User: How can a helical minibinder cover a site where hydrophobic strand residues lie among polar groups and charged loops? The target is the transcriptional repressor PaaX-like central Cas2-like domain-containing protein from the Parcubacteria group.

Target sequence: MLYRIDEIQLKKPTIWDKKWRLIMFDIPHNKKASRDALRAKLRQLDFYPLQKSVFVTPYPCEDEIDFIGSVFGVRSHILILSLPTFSEDGTWQNYFNLKKL

Starting binder: MLTEEEVIEEIKKANFKILERMLETMVENGYKIDSEVLEIVEYLIEKIEGAESIEEALDALEEVQEVADEYEEKASQ

Structure prediction before any mutation:
């Protein structure tokens, strides 16, 4: 097993593929502890918090999210959307320093 | 990879799924869907359907999730 929940890290390629990955979750109240744990892990991995349950990264992350979601028992509540860069994403690019890449 | 319009639609789908789950949870726990709840749901549906940007769709999602969290909390007491 290459993944351990406490040691998992995103691969951060030096060349951005011009894609965003939105991580959106809808975790019901009876799983609040898992929701809080997921949110804390995403912040630890430097995902940008757009909202309480919406995060974004420029980096590939599907395998990592699959693993994290499985560990916390909430994978079925997580949606990953991949979208291209767009004209109004300047705040996101600034947060990740992508204009210098 | 999705277009911007396709992403907006996926966010709207997520909004509606949350509303559906909220209502199902309320019914399963014996709560009536009264006129007050219906008025809130109608407002949220209009906000979701009116969203024309990623920002607007995410704004709707934030409000939908806050409302759903509140009602689901009440239903599980």
């Amino acid at each position: 097993m290459l993944y351990r929940i406490d040691e998992i890290q995103l691969k951060k390629p030096t060349i951005w593929d011009k894609k965003w990955r939105l991580i959106m979750f809808d975790i019901p109240h009876n799983k609040k502890a898992s929701r809080d744990a997921l949110r804390a892990k995403l912040r630890q991995l430097d995902f940008y918090p757009l909202q309480k349950s919406v995060f974004v990264t420029p980096y590939p992350c599907e395998d990592e999210i699959d693993f994290i979601g499985s560990v916390f028992g909430v994978r079925s509540h997580i949606l990953i959307l991949s979208l291209p860069t767009f004209s109004e994403d300047g705040t996101w690019q600034n947060y990740f320093n992508l204009k210098k890449l | 990879m999705l277009t911007e319009e396709e992403v907006i639609e996926e966010i709207k789908k997520a909004n509606f799924k949350i509303l559906e789950r909220m209502l199902e949870t309320m019914v399963e726990n014996g709560y009536k869907i009264d006129s007050e709840v219906l008025e809130i749901v109608e407002y949220l549906i209009e906000k979701i359907e009116g969203a024309e940007s990623i920002e607007e769709a995410l704004d709707a999602l934030e409000e939908v999730q806050e409302v759903a969290d509140e009602y689901e909390e009440k239903a599980s007491q």

Advisor: It has to bury oily surface while finding partners for polar groups that lose their water. All structures and outcomes here come from computation, not measurement.

Initially, the binder's L2 makes a backbone hydrogen bond with target S82, and helix 1 lies across target L83, L81, M24 and D26. Helix 3 runs from target F86 past Q51 to H29 and R35.

User: What does E62->W/E72->K do?

Advisor: This variant comes out far behind the start in the prediction. In helix 3, E62 rests against target Q51, and E72 grazes target P28 and H29. The altered binder has no reliable placement, and neither substitution can be blamed alone.

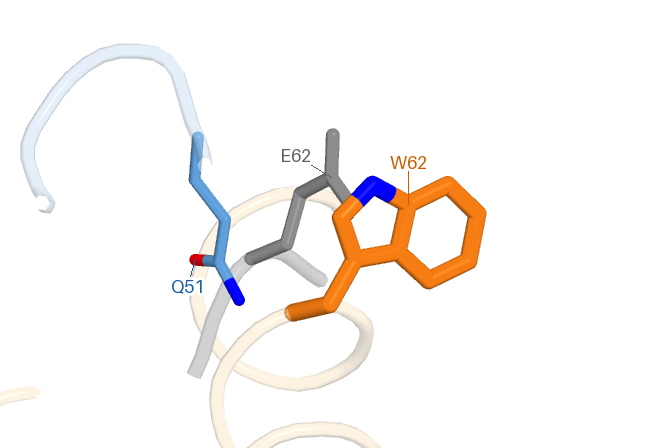
E62->W beside target Q51, with the old side chain gray, the new one orange and target residues blue. Dashes in these pictures mark polar contacts in a single prediction; only those that persist from model to model count as bonds in the text.

User: And R21->H?

Advisor: It falls behind the start. R21 in helix 1 forms a salt bridge with target D26, which the shorter, mostly neutral histidine probably cannot replace. Its own position is uncertain.

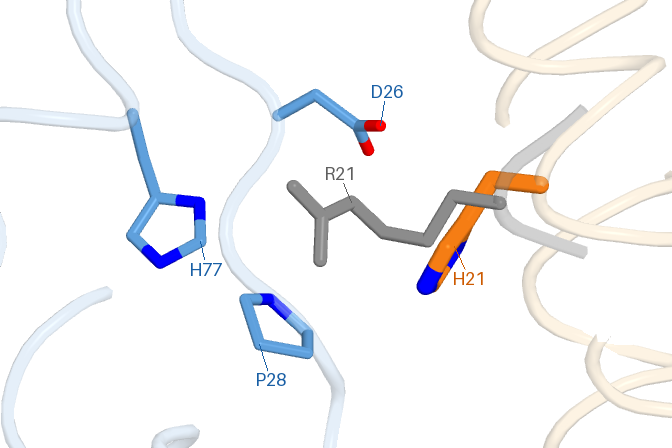
R21->H with target D26, P28 and H77.

User: How about V7->T/A14->G?

Advisor: The prediction puts the pair behind the start. In helix 1, V7 sits on target L83 and A14 brushes target M24. Both substitutions reduce hydrophobic surface and may loosen the helix, but no dependable pose shows which matters.

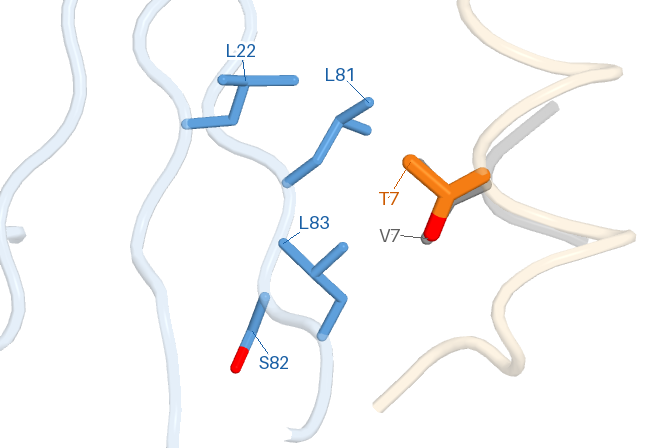
V7->T with target L22, L81, S82 and L83.

User: What happens with L61->I?

Advisor: It comes out behind, so the start remains the current lead. L61 in helix 3 lightly touches target M24, Q51 and V54. Isoleucine branches nearer the backbone and may suit the helix less, though its contacts cannot be confidently placed.

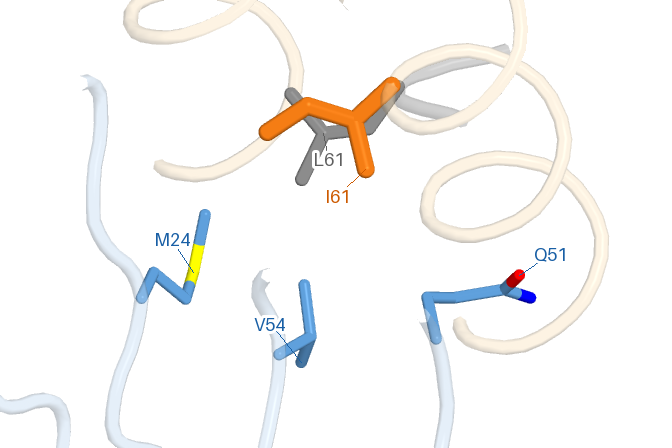
L61->I with target M24, Q51 and V54.

User: And E55->K?

Advisor: This comes out ahead in the prediction and becomes the current lead. Neither residue at this helix 3 position holds a steady target contact at this stage, so contacts do not explain the gain.

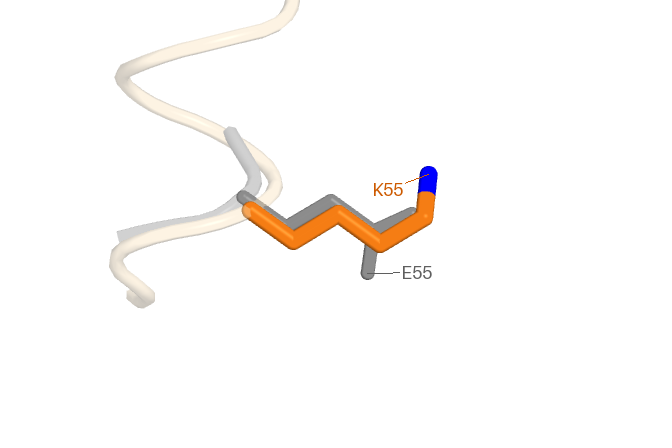
E55->K, with no target residue near enough to draw.

User: What about A14->G alone?

Advisor: It lands far behind the current lead. Alanine's light touch on target M24 disappears. Glycine also makes a helix more flexible, which may matter more than that small contact.

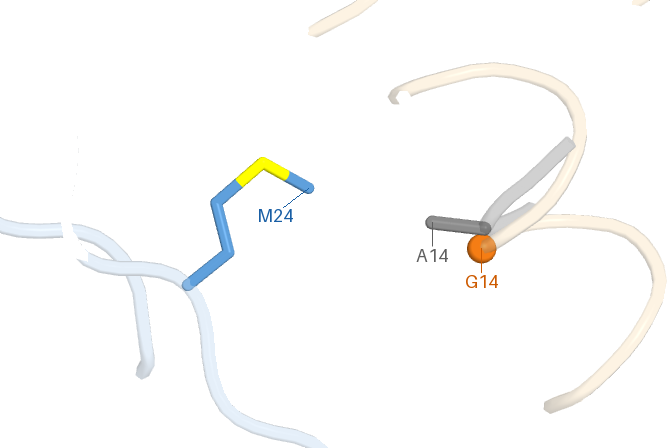
A14->G beside target M24.

User: How does E4->P fare?

Advisor: The variant trails in the prediction. E4, near the beginning of helix 1, lies against target F86, whereas proline meets target P84 instead. Giving up the aromatic contact or constraining the backbone could be the cost.

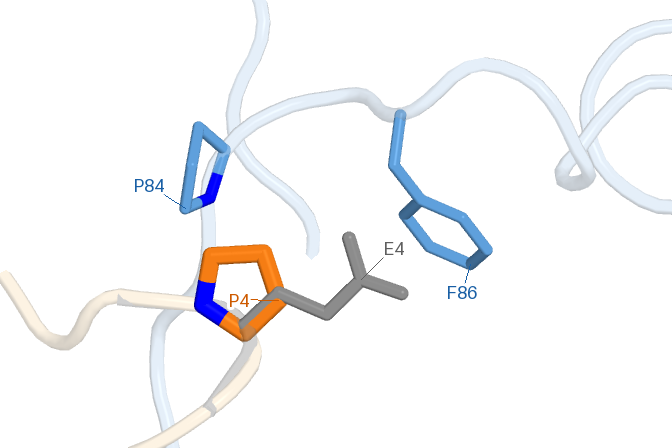
E4->P with target P84 and F86.

User: What does L58->A do?

Advisor: It moves ahead and is carried forward. L58 in helix 3 contacts target V54 and hydrogen-bonds through its backbone to target Q51; alanine nestles against target L50, Q51 and V54. Binder A14 gains packing on target M24, binder I54 reaches target W92, and binder D59 hydrogen-bonds to target Q51. The smaller side chain seems to let both helices settle closer.

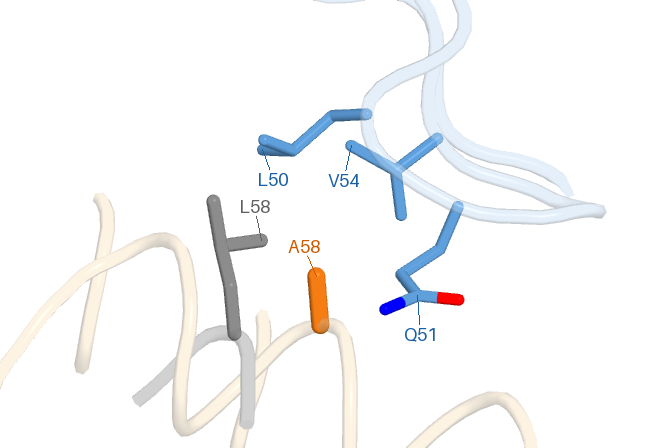
L58->A with target L50, Q51 and V54.

User: And E62->Q?

Advisor: The prediction is about level, so the current lead stays. Glutamine gives up the salt bridge to target K52 but lies against both K52 and Q51, suggesting that the charge is dispensable.

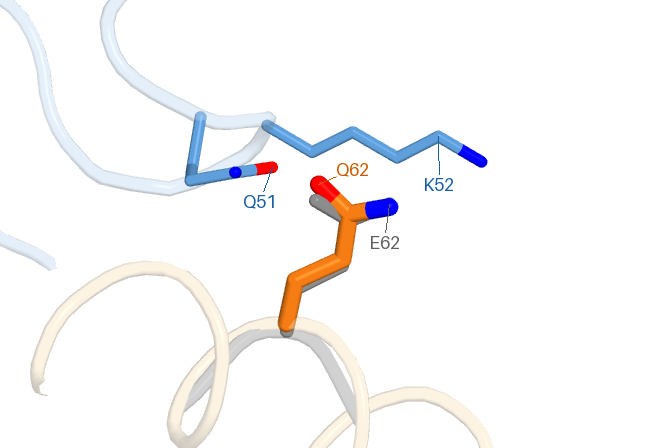
E62->Q with target Q51 and K52.

User: What about R21->E?

Advisor: It comes out far behind. In the current lead, R21 leans on target P28, while glutamate finds no stable partner. Binder D69 loses target H29, although binder E72 picks it up and binder K17 bridges to target D26. Placing an acid near D26 is plausibly unfavorable.

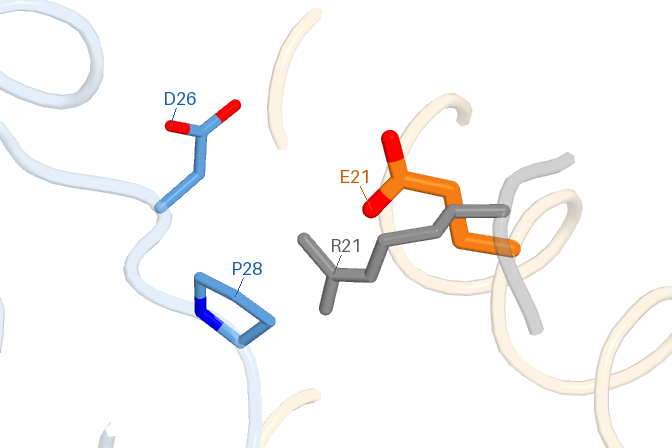
R21->E with target D26 and P28.

User: How does E10->D turn out?

Advisor: The prediction places it far behind. Both side chains touch target L81 from helix 1, but binder E62 loses its salt bridge to target K52, and binder D69 leaves target H29. Aspartate is shorter and a poorer helix former, so it may shift how the whole binder sits.

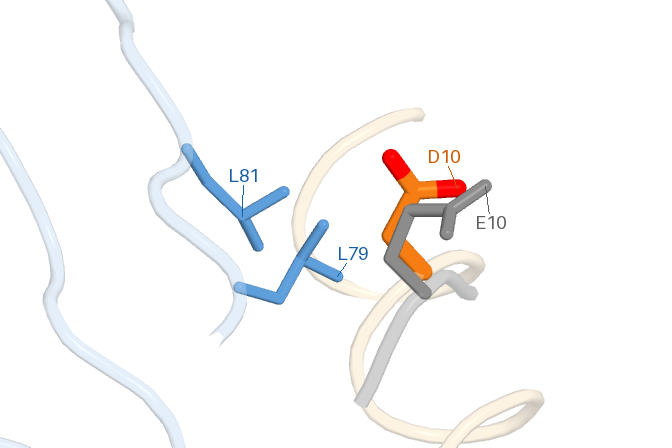
E10->D with target L79 and L81.

User: And A14->I?

Advisor: It roughly ties with the current lead and is not kept. Isoleucine retains target M24 and adds target L79, while binder L61 loses its contact with M24. The changes may cancel.

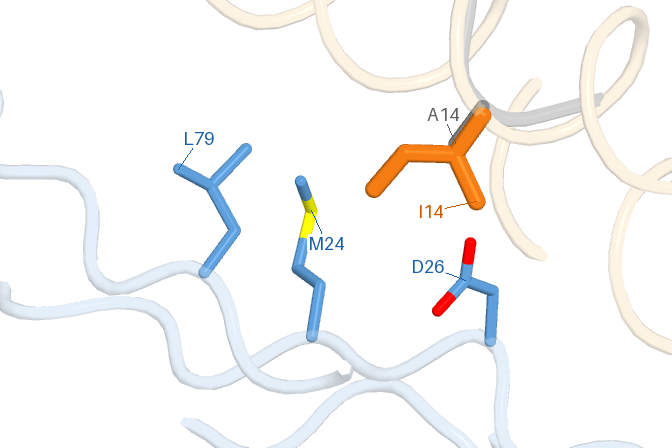
A14->I with target M24, D26 and L79.

User: What happens with I18->T?

Advisor: This variant comes out ahead and becomes the current lead. Isoleucine in helix 1 merely rests against target D26; threonine also hydrogen-bonds to it, probably a better match for a carboxylate. Binder Q65 gains hydrogen bonds to the target's F25 backbone and S53, and binder D69 gains one to target H29, although binder E62 loses its bridge to target K52.

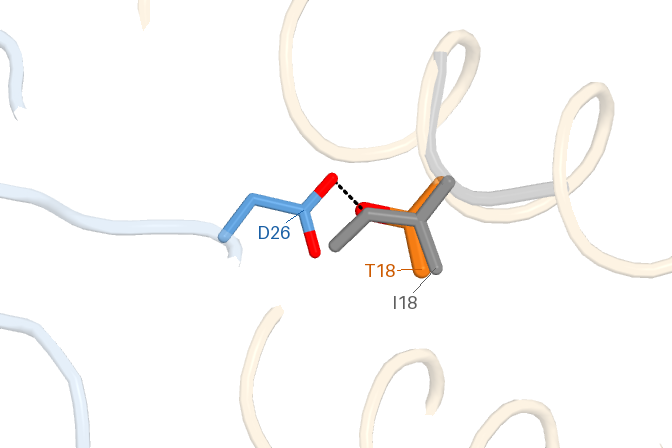
I18->T beside target D26.

User: How about Q65->Y?

Advisor: It drops far behind in the prediction. Tyrosine in helix 3 lies on target D26 without glutamine's hydrogen bonds to target F25 and S53. Binder R21 gains a bond to the D26 backbone, but binder A14, T18 and A58 lose packing on target M24, D26 and Q51, respectively. The ring may wedge the surfaces apart.

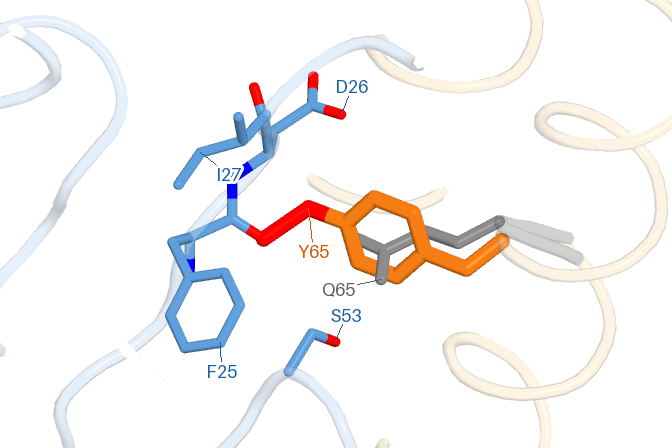
Q65->Y with target F25, D26, I27 and S53.

User: What does M1->D/E62->Q do?

Advisor: The pair finishes about even and is not carried forward. At the binder's N-terminus, aspartate trades methionine's packing on target L83 and P84 for a salt bridge to target K19 and a hydrogen bond to target S82. Binder Q62 adds a hydrogen bond to the target's K52 backbone. The polar gains may only offset the lost packing.

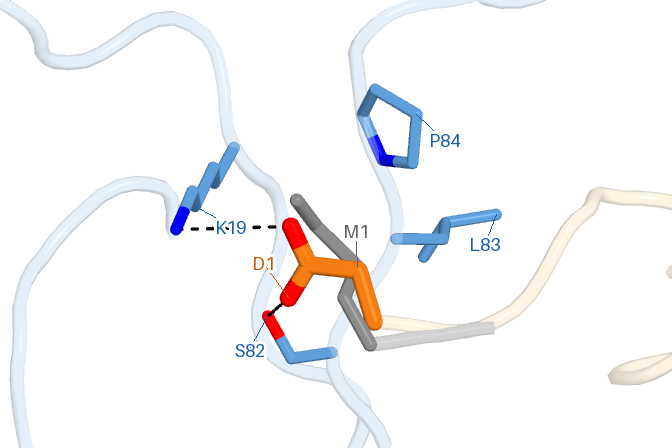
M1->D with target K19, S82, L83 and P84.

User: And E10->P?

Advisor: It ends up far behind. Proline still touches target L81, and binder I11 gains target L22, but binder A14 and L61 lose target M24, and binder A58 loses target Q51. Lacking a backbone amide hydrogen, proline probably distorts helix 1.

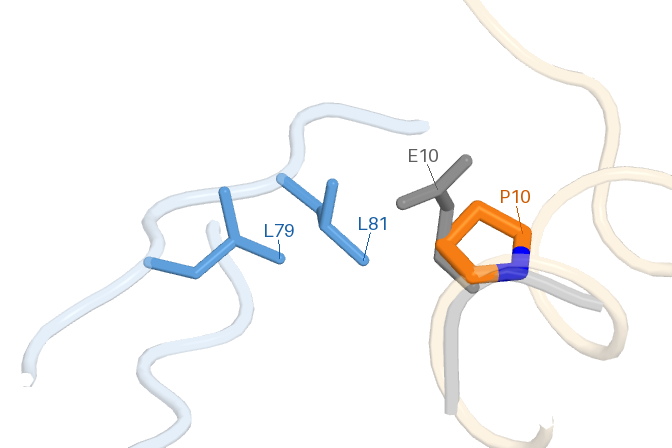
E10->P with target L79 and L81.

User: How does E4->L/E62->A fare?

Advisor: The prediction puts it ahead, making it the current lead. Leucine keeps the contact with target F86 and may suit that ring better than glutamate. Alanine keeps target Q51 but releases target K52. Binder E66 also loses its salt bridge to K52, while binder Q65 gains a hydrogen bond to target D26. Neither substitution can be credited separately.

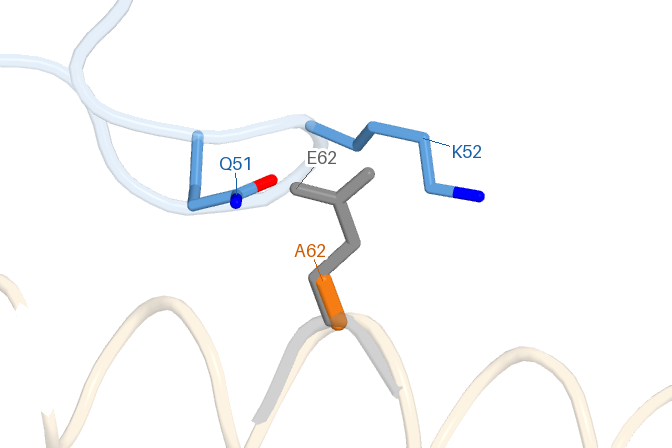
E62->A with target Q51 and K52.

User: What about T18->D?

Advisor: It comes out behind and is dropped. A hydroxyl bonded to target D26 gives way to a nearby negative charge, which likely repels it. Hydrogen bonds from binder Q65 to target D26 and from binder D69 to target H29 also disappear.

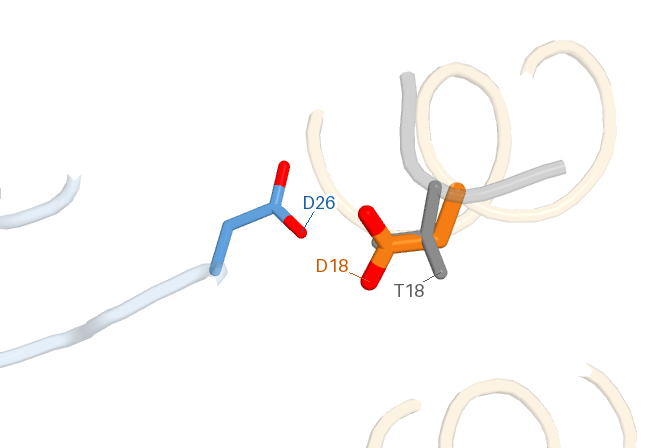
T18->D beside target D26.

User: Which design is best overall?

Advisor: The one carrying E4->L/I18->T/E55->K/L58->A/E62->A, which comes out far ahead of the start in the prediction and has a confidently modelled interface.

Final binder: MLTLEEVIEEIKKANFKTLERMLETMVENGYKIDSEVLEIVEYLIEKIEGAESIKEAADALAEVQEVADEYEEKASQ

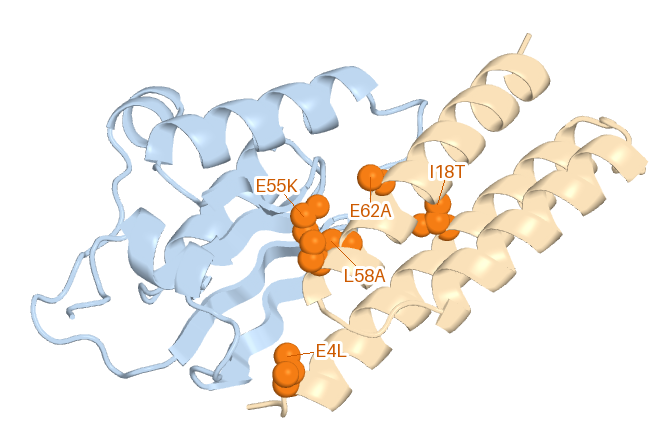
The final complex, with the target pale blue, the binder pale orange and side chains that differ from the start as orange spheres.

User: So what does this target want from a binder?

Advisor: The predictions favor hydrophobic cover beside a backbone pairing between binder L2 and target S82. Binder V7 covers target L83; binder I11, A14 and L61 meet target M24; and binder L4 and I54 meet target F86. Position 58 does better with alanine than leucine, while position 14 accepts alanine or isoleucine.

On the polar side, they favor threonine at binder position 18 and arginine at 21 facing target D26, with glutamine at 65 bonding to target F25, D26 and S53. Binder D69 extends that network to target H29 and R35. Position 62 needs no charge, and lysine is preferred to glutamate at 55 for unclear reasons.

The predictions argue against acids at binder positions 18 and 21, tyrosine at 65, isoleucine at 61, glycine at 14, proline at 4, and aspartate or proline in place of E10.